Nanobody substitutions against the UPF0235 protein DRJ52_04090

The surface covered by the nanobody consisted mostly of strands, with hydrophobic side chains bordered by charged ones and an adjoining loop. It belongs to the UPF0235 protein DRJ52_04090 from a Thermoprotei archaeon. All structures and binding effects described here were computed, and none was measured.

Target sequence: MANYLIEDRDGVFLKVMVKSRAKANRIVGVEGDYLVVEIAAPPTAGRANTELLKFLRKELGVSQIAIIRGMRSRDKILFLRDADPAKVREAIEKILGESS

Starting nanobody: QVQLQESGGGLVQAGGSLRLSCAASGSSGYFLYAGWYRQAPGKQREFVAISYGSGSDYAGSVKGRFTISRDNAKNTVYLQMNSLEPEDTAVYYCNVYIGGRDYWGQGTQVTVSA

This is the structural model for those sequences.
């Protein structure tokens, strides 16, 4: 079972694998325990990180998101402060599974 | 206001074990995350292990040998280090997020002799 979403009292942790230099920003699938996210930005000078956070705020409807590990790695742990785990899970599952 | 007390370092022969502890005092919160980093002489600080919610991650070089755990009631994070190698020699720093802020320990020396 993929375990990319971990609930916390104050929000939600997400494990993401970023694929930079993509054509568009997309949540594309799951590899291992990581949600795979394509980002239309190069990985240099924090550009992919900035674009990732901006994209996920909009896509998941969350206002406070930070990288807690993996600032220089494609494999990241994010924290979505004050996010409702059920709503985040449903949004991701809809993106990934609704059309399959 | 928050103070971190690291302990458990020292000198050990290769193949041995050590258990590091890092206790936070002066906080009304709980660890959102807590982890360990290390820095060997002449090298950059590198990630070792992190605990967050019910999850944990490890650097590849320590996976299977090191185990992170924590006791939320005591606001303490532990690093059990088994099968130690000379390459594990470094100053180990705890890093915790508690009470809305990051904190870093002062570091504890771990020395693994051949």
């Amino acid at each position: 079972m993929a375990n990319y979403l971990i609930e916390d009292r104050d929000g939600v942790f997400l494990k993401v694998m970023v694929k930079s230099r993509a054509k568009a920003n997309r949540i594309v699938g799951v590899e291992g325990d990581y949600l795979v996210v394509e980002i239309a930005a190069p990985p240099t000078a924090g550009r992919a990180n900035t674009e990732l956070l901006k994209f996920l705020r909009k896509e998941l409807g969350v206002s406070q998101i930070a990288i807690i590990r993996g600032m220089r790695s494609r494999d990241k742990i994010l924290f979505l402060r004050d996010a409702d785990p059920a709503k985040v899970r449903e949004a991701i599952e809809k993106i990934l599974g609704e059309s399959s | 206001q928050v103070q971190l007390q690291e302990s458990g370092g020292g000198l050990v022969q290769a193949g041995g074990s050590l258990r590091l502890s890092c206790a936070a005092s002066g906080s009304s919160g709980y660890f959102l995350y807590a982890g360990w980093y290390r820095q060997a002489p002449g090298k950059q600080r590198e990630f070792v292990a992190i605990s967050y919610g019910s999850g944990s991650d490890y650097a590849g070089s320590v996976k299977g040998r090191f185990t992170i755990s924590r006791d939320n009631a005591k606001n303490t994070v532990y690093l059990q280090m088994n099968s130690l190698e000379p390459e594990d020699t470094a100053v180990y720093y705890c890093n915790v997020y508690i009470g809305g802020r990051d904190y870093w320990g002062q570091g504890t020396q771990v020395t693994v002799s051949a």

Numbering is sequential along each chain and follows no antibody scheme. Every substitution was in the binder, and each candidate was built on and compared with the best design so far, the incumbent.

The first candidate was Y30R/Y33I, both in CDR1. Y30 had hydrogen-bonded to target D8 and D10 and lain against R9 and D10, while Y33 touched target I68. Predicted affinity rose, and this became the incumbent. R30 formed salt bridges with both aspartates, despite resting against the like-charged R9, and I33 reached target F13, I68 and R69. Binder S54 also gained a backbone hydrogen bond to target E7, while binder F47 and D57 let go of target R69. Charge pairing and wider packing were both plausible causes.

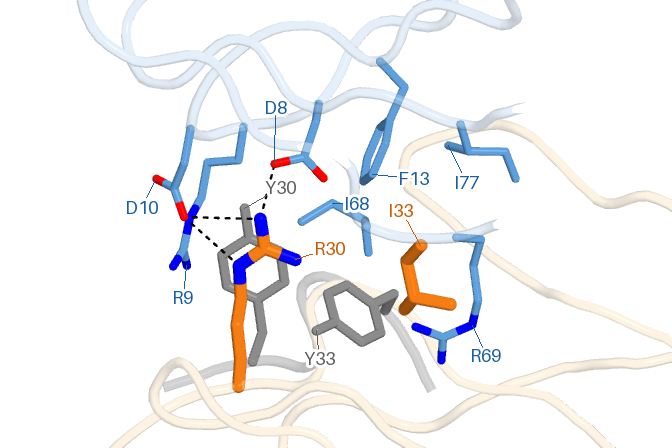
Y30R/Y33I near target D8, D10, F13 and I68, with old side chains gray, new ones orange and target residues blue. Dashes in these pictures mark polar contacts in a single prediction; a bond that most other predictions lack is treated as absent in the text.

Next came R30G/I33Y/Y97N/D102Q. It replaced the two new residues along with two in CDR3, where Y97 lay against target I68 and D102 paired with target R69. The candidate was predicted to bind more weakly. G30, N97 and Q102 made no lasting contact, and Y33 touched only I68. Losing the salt bridges to the target's acidic loop may have mattered, though too much changed to be sure.

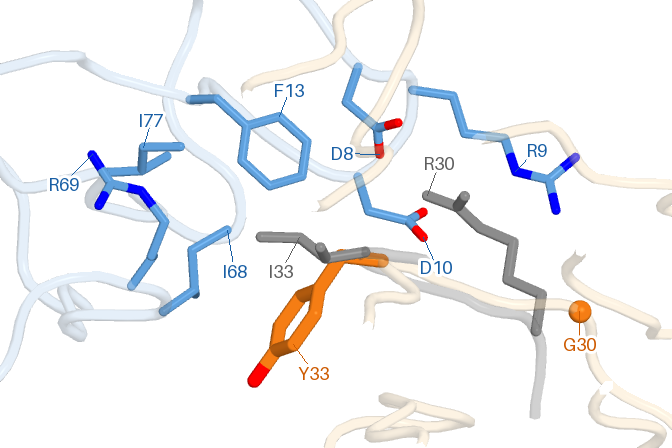
I33Y and R30G with target D8, D10, F13 and I68.

L32V/G53N altered a CDR1 leucine resting on target F13, I68 and F79, and a CDR2 glycine that grazed target I6, E7, D8 and F13. The result was a large predicted loss, with no reliable placement on the target. Valine may have been too short for the aromatic surface, or asparagine too bulky for the glycine's place.

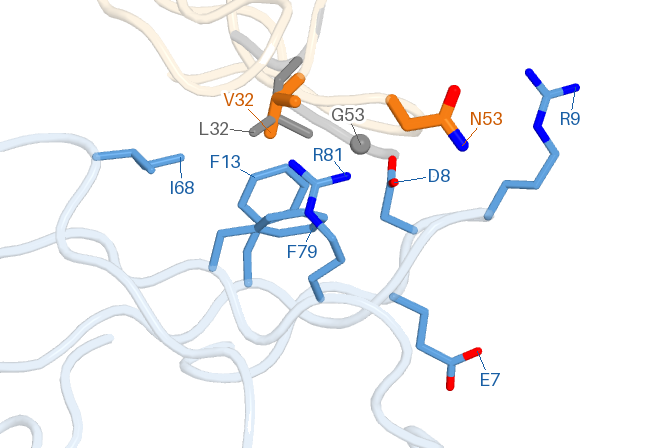
L32V/G53N beside target E7, D8, F13 and F79.

Y52L changed only the CDR2 tyrosine that covered target I6, F13 and I77. Predicted affinity was essentially unchanged, and the incumbent stayed. Leucine touched the same residues, suggesting that this patch needed hydrophobic bulk more than a ring or hydroxyl.

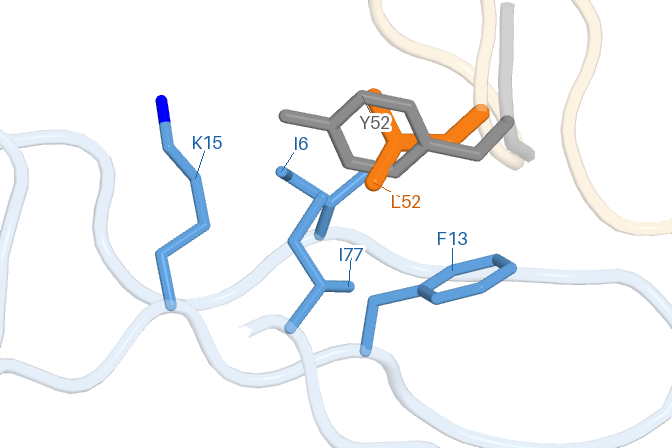
Y52L against target I6, F13 and I77.

R30H/Y52F/G53K/G55I replaced the arginine at the acidic loop, the tyrosine on the hydrophobic patch and two CDR2 glycines, of which G55 only brushed target I6. It was far inferior by the score and could not be positioned with confidence. Histidine is mostly uncharged at neutral pH, and large side chains at the glycines may have crowded the target.

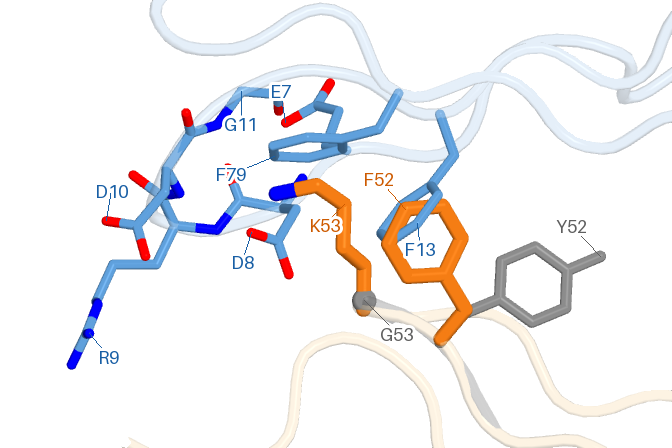
Y52F and G53K, laid onto the earlier design's pose, near target D8, D10 and F13.

L32M/Y52F kept both positions hydrophobic, changing the leucine over target F13, I68 and F79 and the tyrosine over I6, F13 and I77. Predicted affinity fell. M32 held F13 and F79 but not I68, while F52 kept the tyrosine's partners and added target K15. Flexible methionine may have fitted less snugly, but the contacts did not clearly explain the loss.

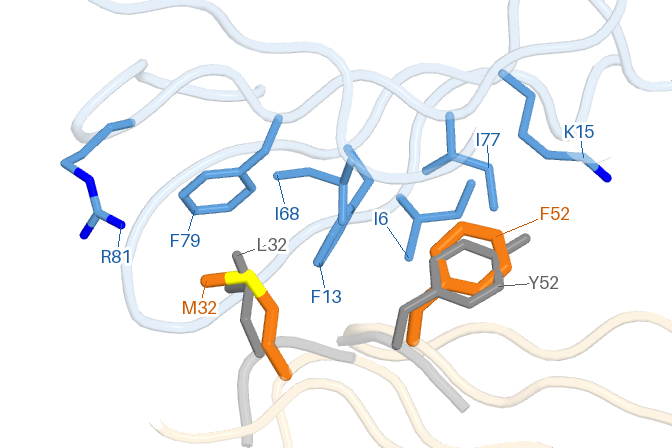
L32M/Y52F with target I6, F13, I77 and F79.

Y52G/G53I moved the bulk along CDR2, from the tyrosine covering target I6, F13 and I77 to the glycine skimming the target beside it. Binding was predicted to be much weaker, and no dependable complex emerged. Glycine presumably left the patch bare, and isoleucine may not have fitted next door.

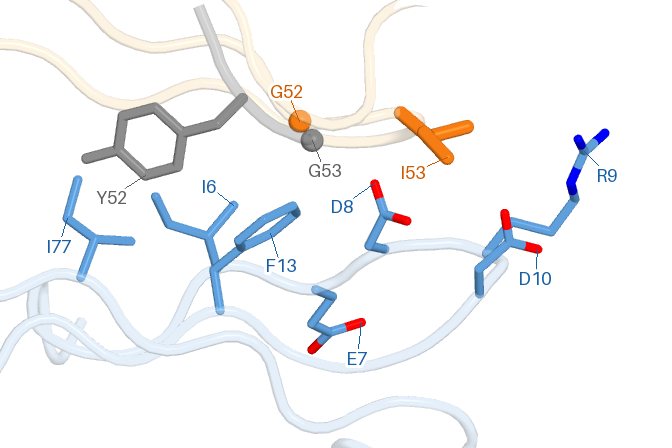
Y52G/G53I near target I6, D8, F13 and I77.

I33D put an acid in place of the isoleucine touching target F13, I68 and R69. This alone caused a steep predicted loss and left the binding mode uncertain. Although R69 offered a positive charge, burying a carboxylate against F13 and I68 probably cost more than any pairing could repay.

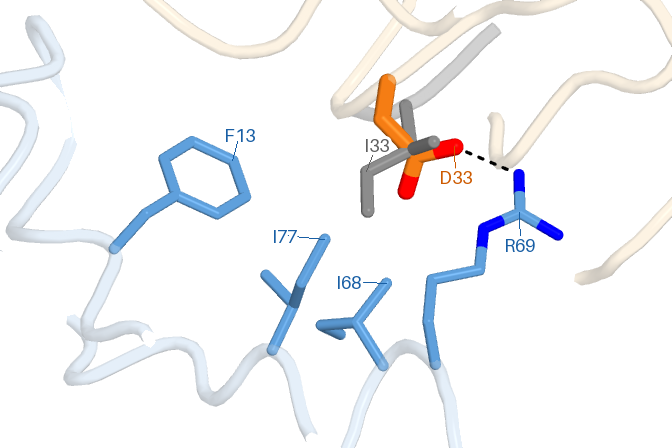
I33D among target F13, I68 and R69.

R30T/Y52M/G53Y/G55I changed the partner of target D8 and D10, the tyrosine over target F13 and both lightly touching glycines. Predicted affinity dropped sharply, without a trustworthy pose. Threonine could not form salt bridges, and crowding in CDR2 was again a possibility.

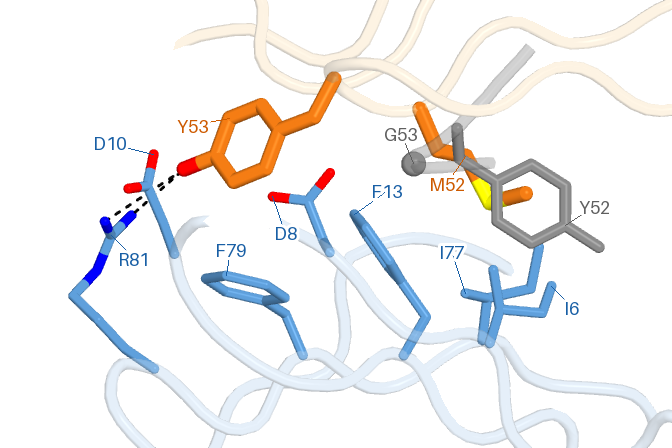
Y52M and G53Y near target I6, D8, F13 and I77.

R30Y/L32Q/G55P/D102S restored the original tyrosine at the acidic loop and replaced the leucine on target F13, I68 and F79, the glycine near I6 and the aspartate paired with R69. The candidate scored far below the incumbent and had no convincing placement. Since the starting design had docked with Y30, likelier causes included a polar glutamine on the aromatic surface and a proline constraining CDR2.

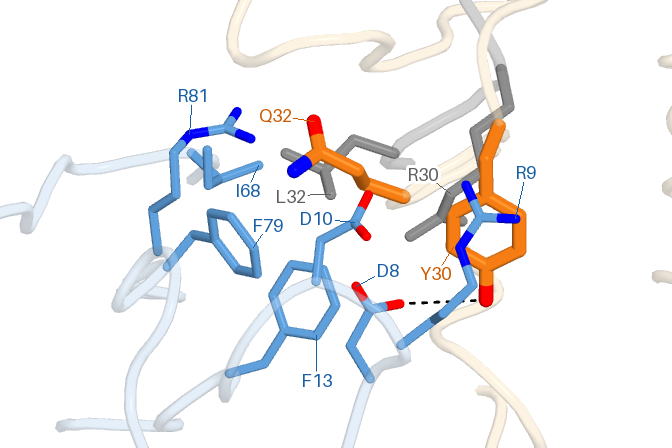
L32Q and R30Y with target D8, D10, F13 and F79.

S54R/D57H concerned the polar contacts of CDR2, where the S54 backbone bonded to target E7 and D57 paired with target K15. A predicted loss followed. R54 kept the backbone bond and added a salt bridge to E7, but H57 had no stable partner. The new charge pair may have been worth less than the one surrendered.

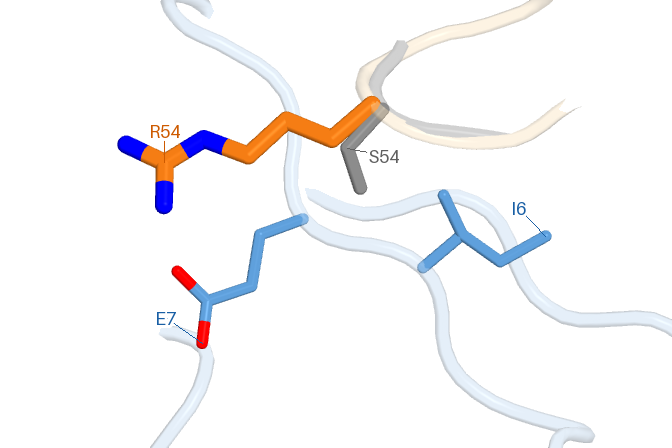
S54R beside target I6 and E7.

G55A added a methyl group to the glycine that brushed target I6. The candidate was predicted to bind more tightly and became the incumbent. A55 settled against I6, although the backbone bond from binder S54 to target E7 disappeared. The methyl probably filled a small hydrophobic gap, and may also have stiffened the loop.

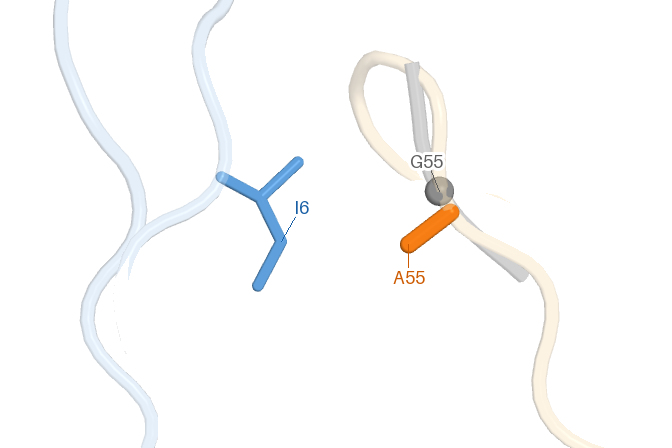
G55A next to target I6.

In F31I/I33Y/Y97N/D102N, F31 had no persistent target contact, I33 touched target F13, I68 and R69, Y97 touched I68, and D102 paired with R69. It was superior by the score and took over as incumbent. Y33 lay against F13 and I68, and framework F47 regained R69, while binder N95 lost its hydrogen bond to that arginine. I31, N97 and N102 made no lasting contact, so the contacts did not explain the gain. The similar, weaker R30G/I33Y/Y97N/D102Q had lacked R30, which hinted at the arginine's value, although it also differed at positions 31, 55 and 102.

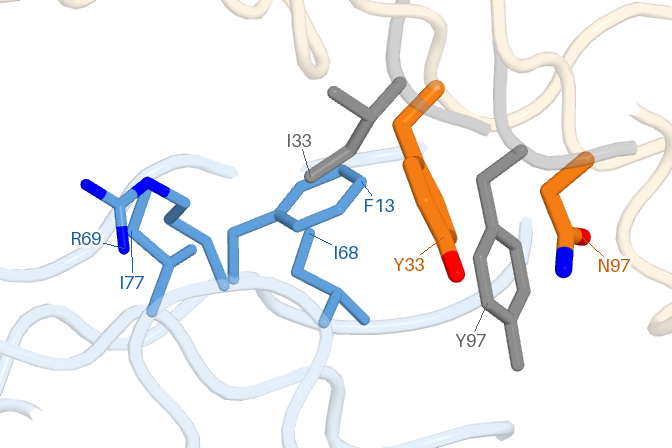
I33Y and Y97N with target F13, I68 and R69.

Y33V/Y52S/G53M/A55V shrank the tyrosines on target F13/I68 and I6/F13/I77, and enlarged the glycine and alanine near target I6. Predicted affinity fell steeply, and the binder could not be reliably placed. The combination probably uncovered hydrophobic surface while adding bulk where there was little room.

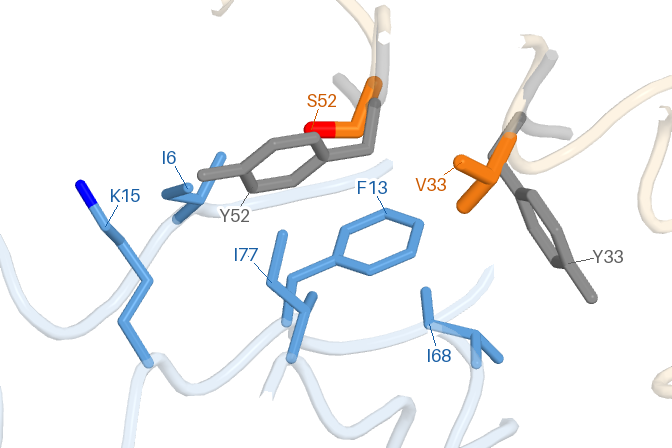
Y52S and Y33V near target I6, F13, I68 and I77.

R30D/Y33L reversed the charge facing target D8 and D10 and replaced the ring on target F13 and I68. The predicted loss was large. D30 paired with target R9 but sat close to the like-charged D10. L33 touched I68 and R69, and neither it nor binder L32 reached F13. Repulsion at the loop and poorer coverage of F13 could each have contributed.

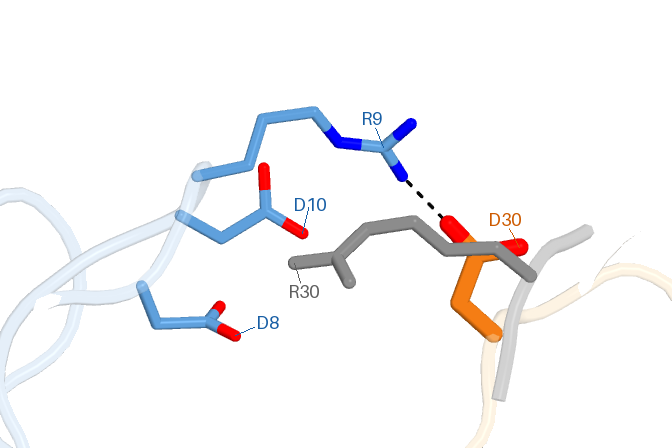
R30D beside target D8, R9 and D10.

Y33H/Y52V changed both tyrosines flanking target F13, the first also touching I68 and the second I6 and I77. It was predicted to bind far more weakly. H33 kept the same partners, V52 no longer reached I6, and binder D57 switched from target K15 to R69. Valine was perhaps too short to span the patch as leucine had, and histidine too polar for its neighbors.

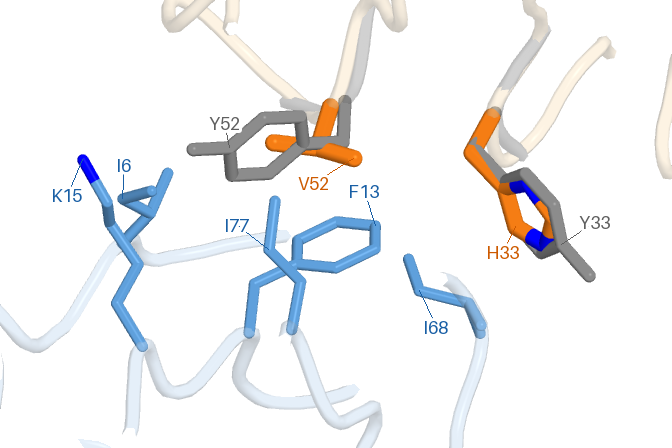
Y33H/Y52V with target I6, F13, I68 and I77.

The best design overall was therefore the incumbent produced by F31I/I33Y/Y97N/D102N. Relative to the start it carried Y30R/F31I/G55A/Y97N/D102N, with position 33 back at tyrosine. It had a confidently modelled interface and much higher predicted affinity.

Final nanobody: QVQLQESGGGLVQAGGSLRLSCAASGSSGRILYAGWYRQAPGKQREFVAISYGSASDYAGSVKGRFTISRDNAKNTVYLQMNSLEPEDTAVYYCNVNIGGRNYWGQGTQVTVSA

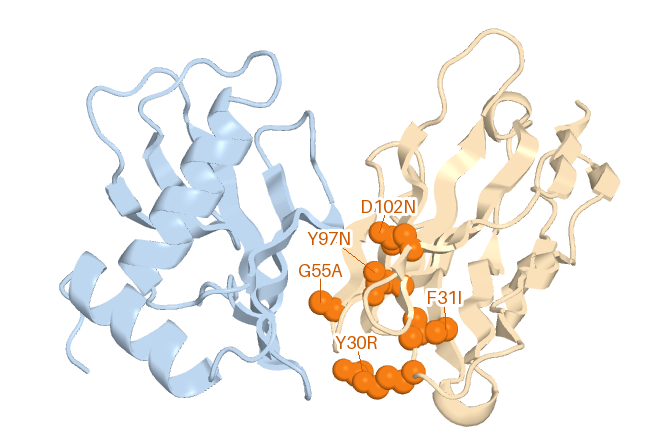
The whole final complex, with the target pale blue, the binder pale orange and side chains that differ from the start as orange spheres.

The predictions favored a binder that covered target F13 and its hydrophobic neighbors: leucine at 32 toward F79, tyrosine or isoleucine at 33 toward I68, and tyrosine or leucine at 52 toward I6 and I77. Alanine at 55 gave the only predicted gain traceable to a single substitution. Around this core, the favored designs had arginine at 30 facing target D8 and D10, aspartate at 57 facing K15, and, in the best design, binder F47 and I50 against target R69. Direct CDR3 contacts appeared dispensable.

The clearest thing to avoid was an acid at 33. Candidates also fared poorly in the predictions when they removed the positive charge at 30, replaced L32, put a small residue at 52, gave G53 any side chain tested or went beyond alanine at 55. Those changes always came with others, so each remains a caution and not an isolated effect.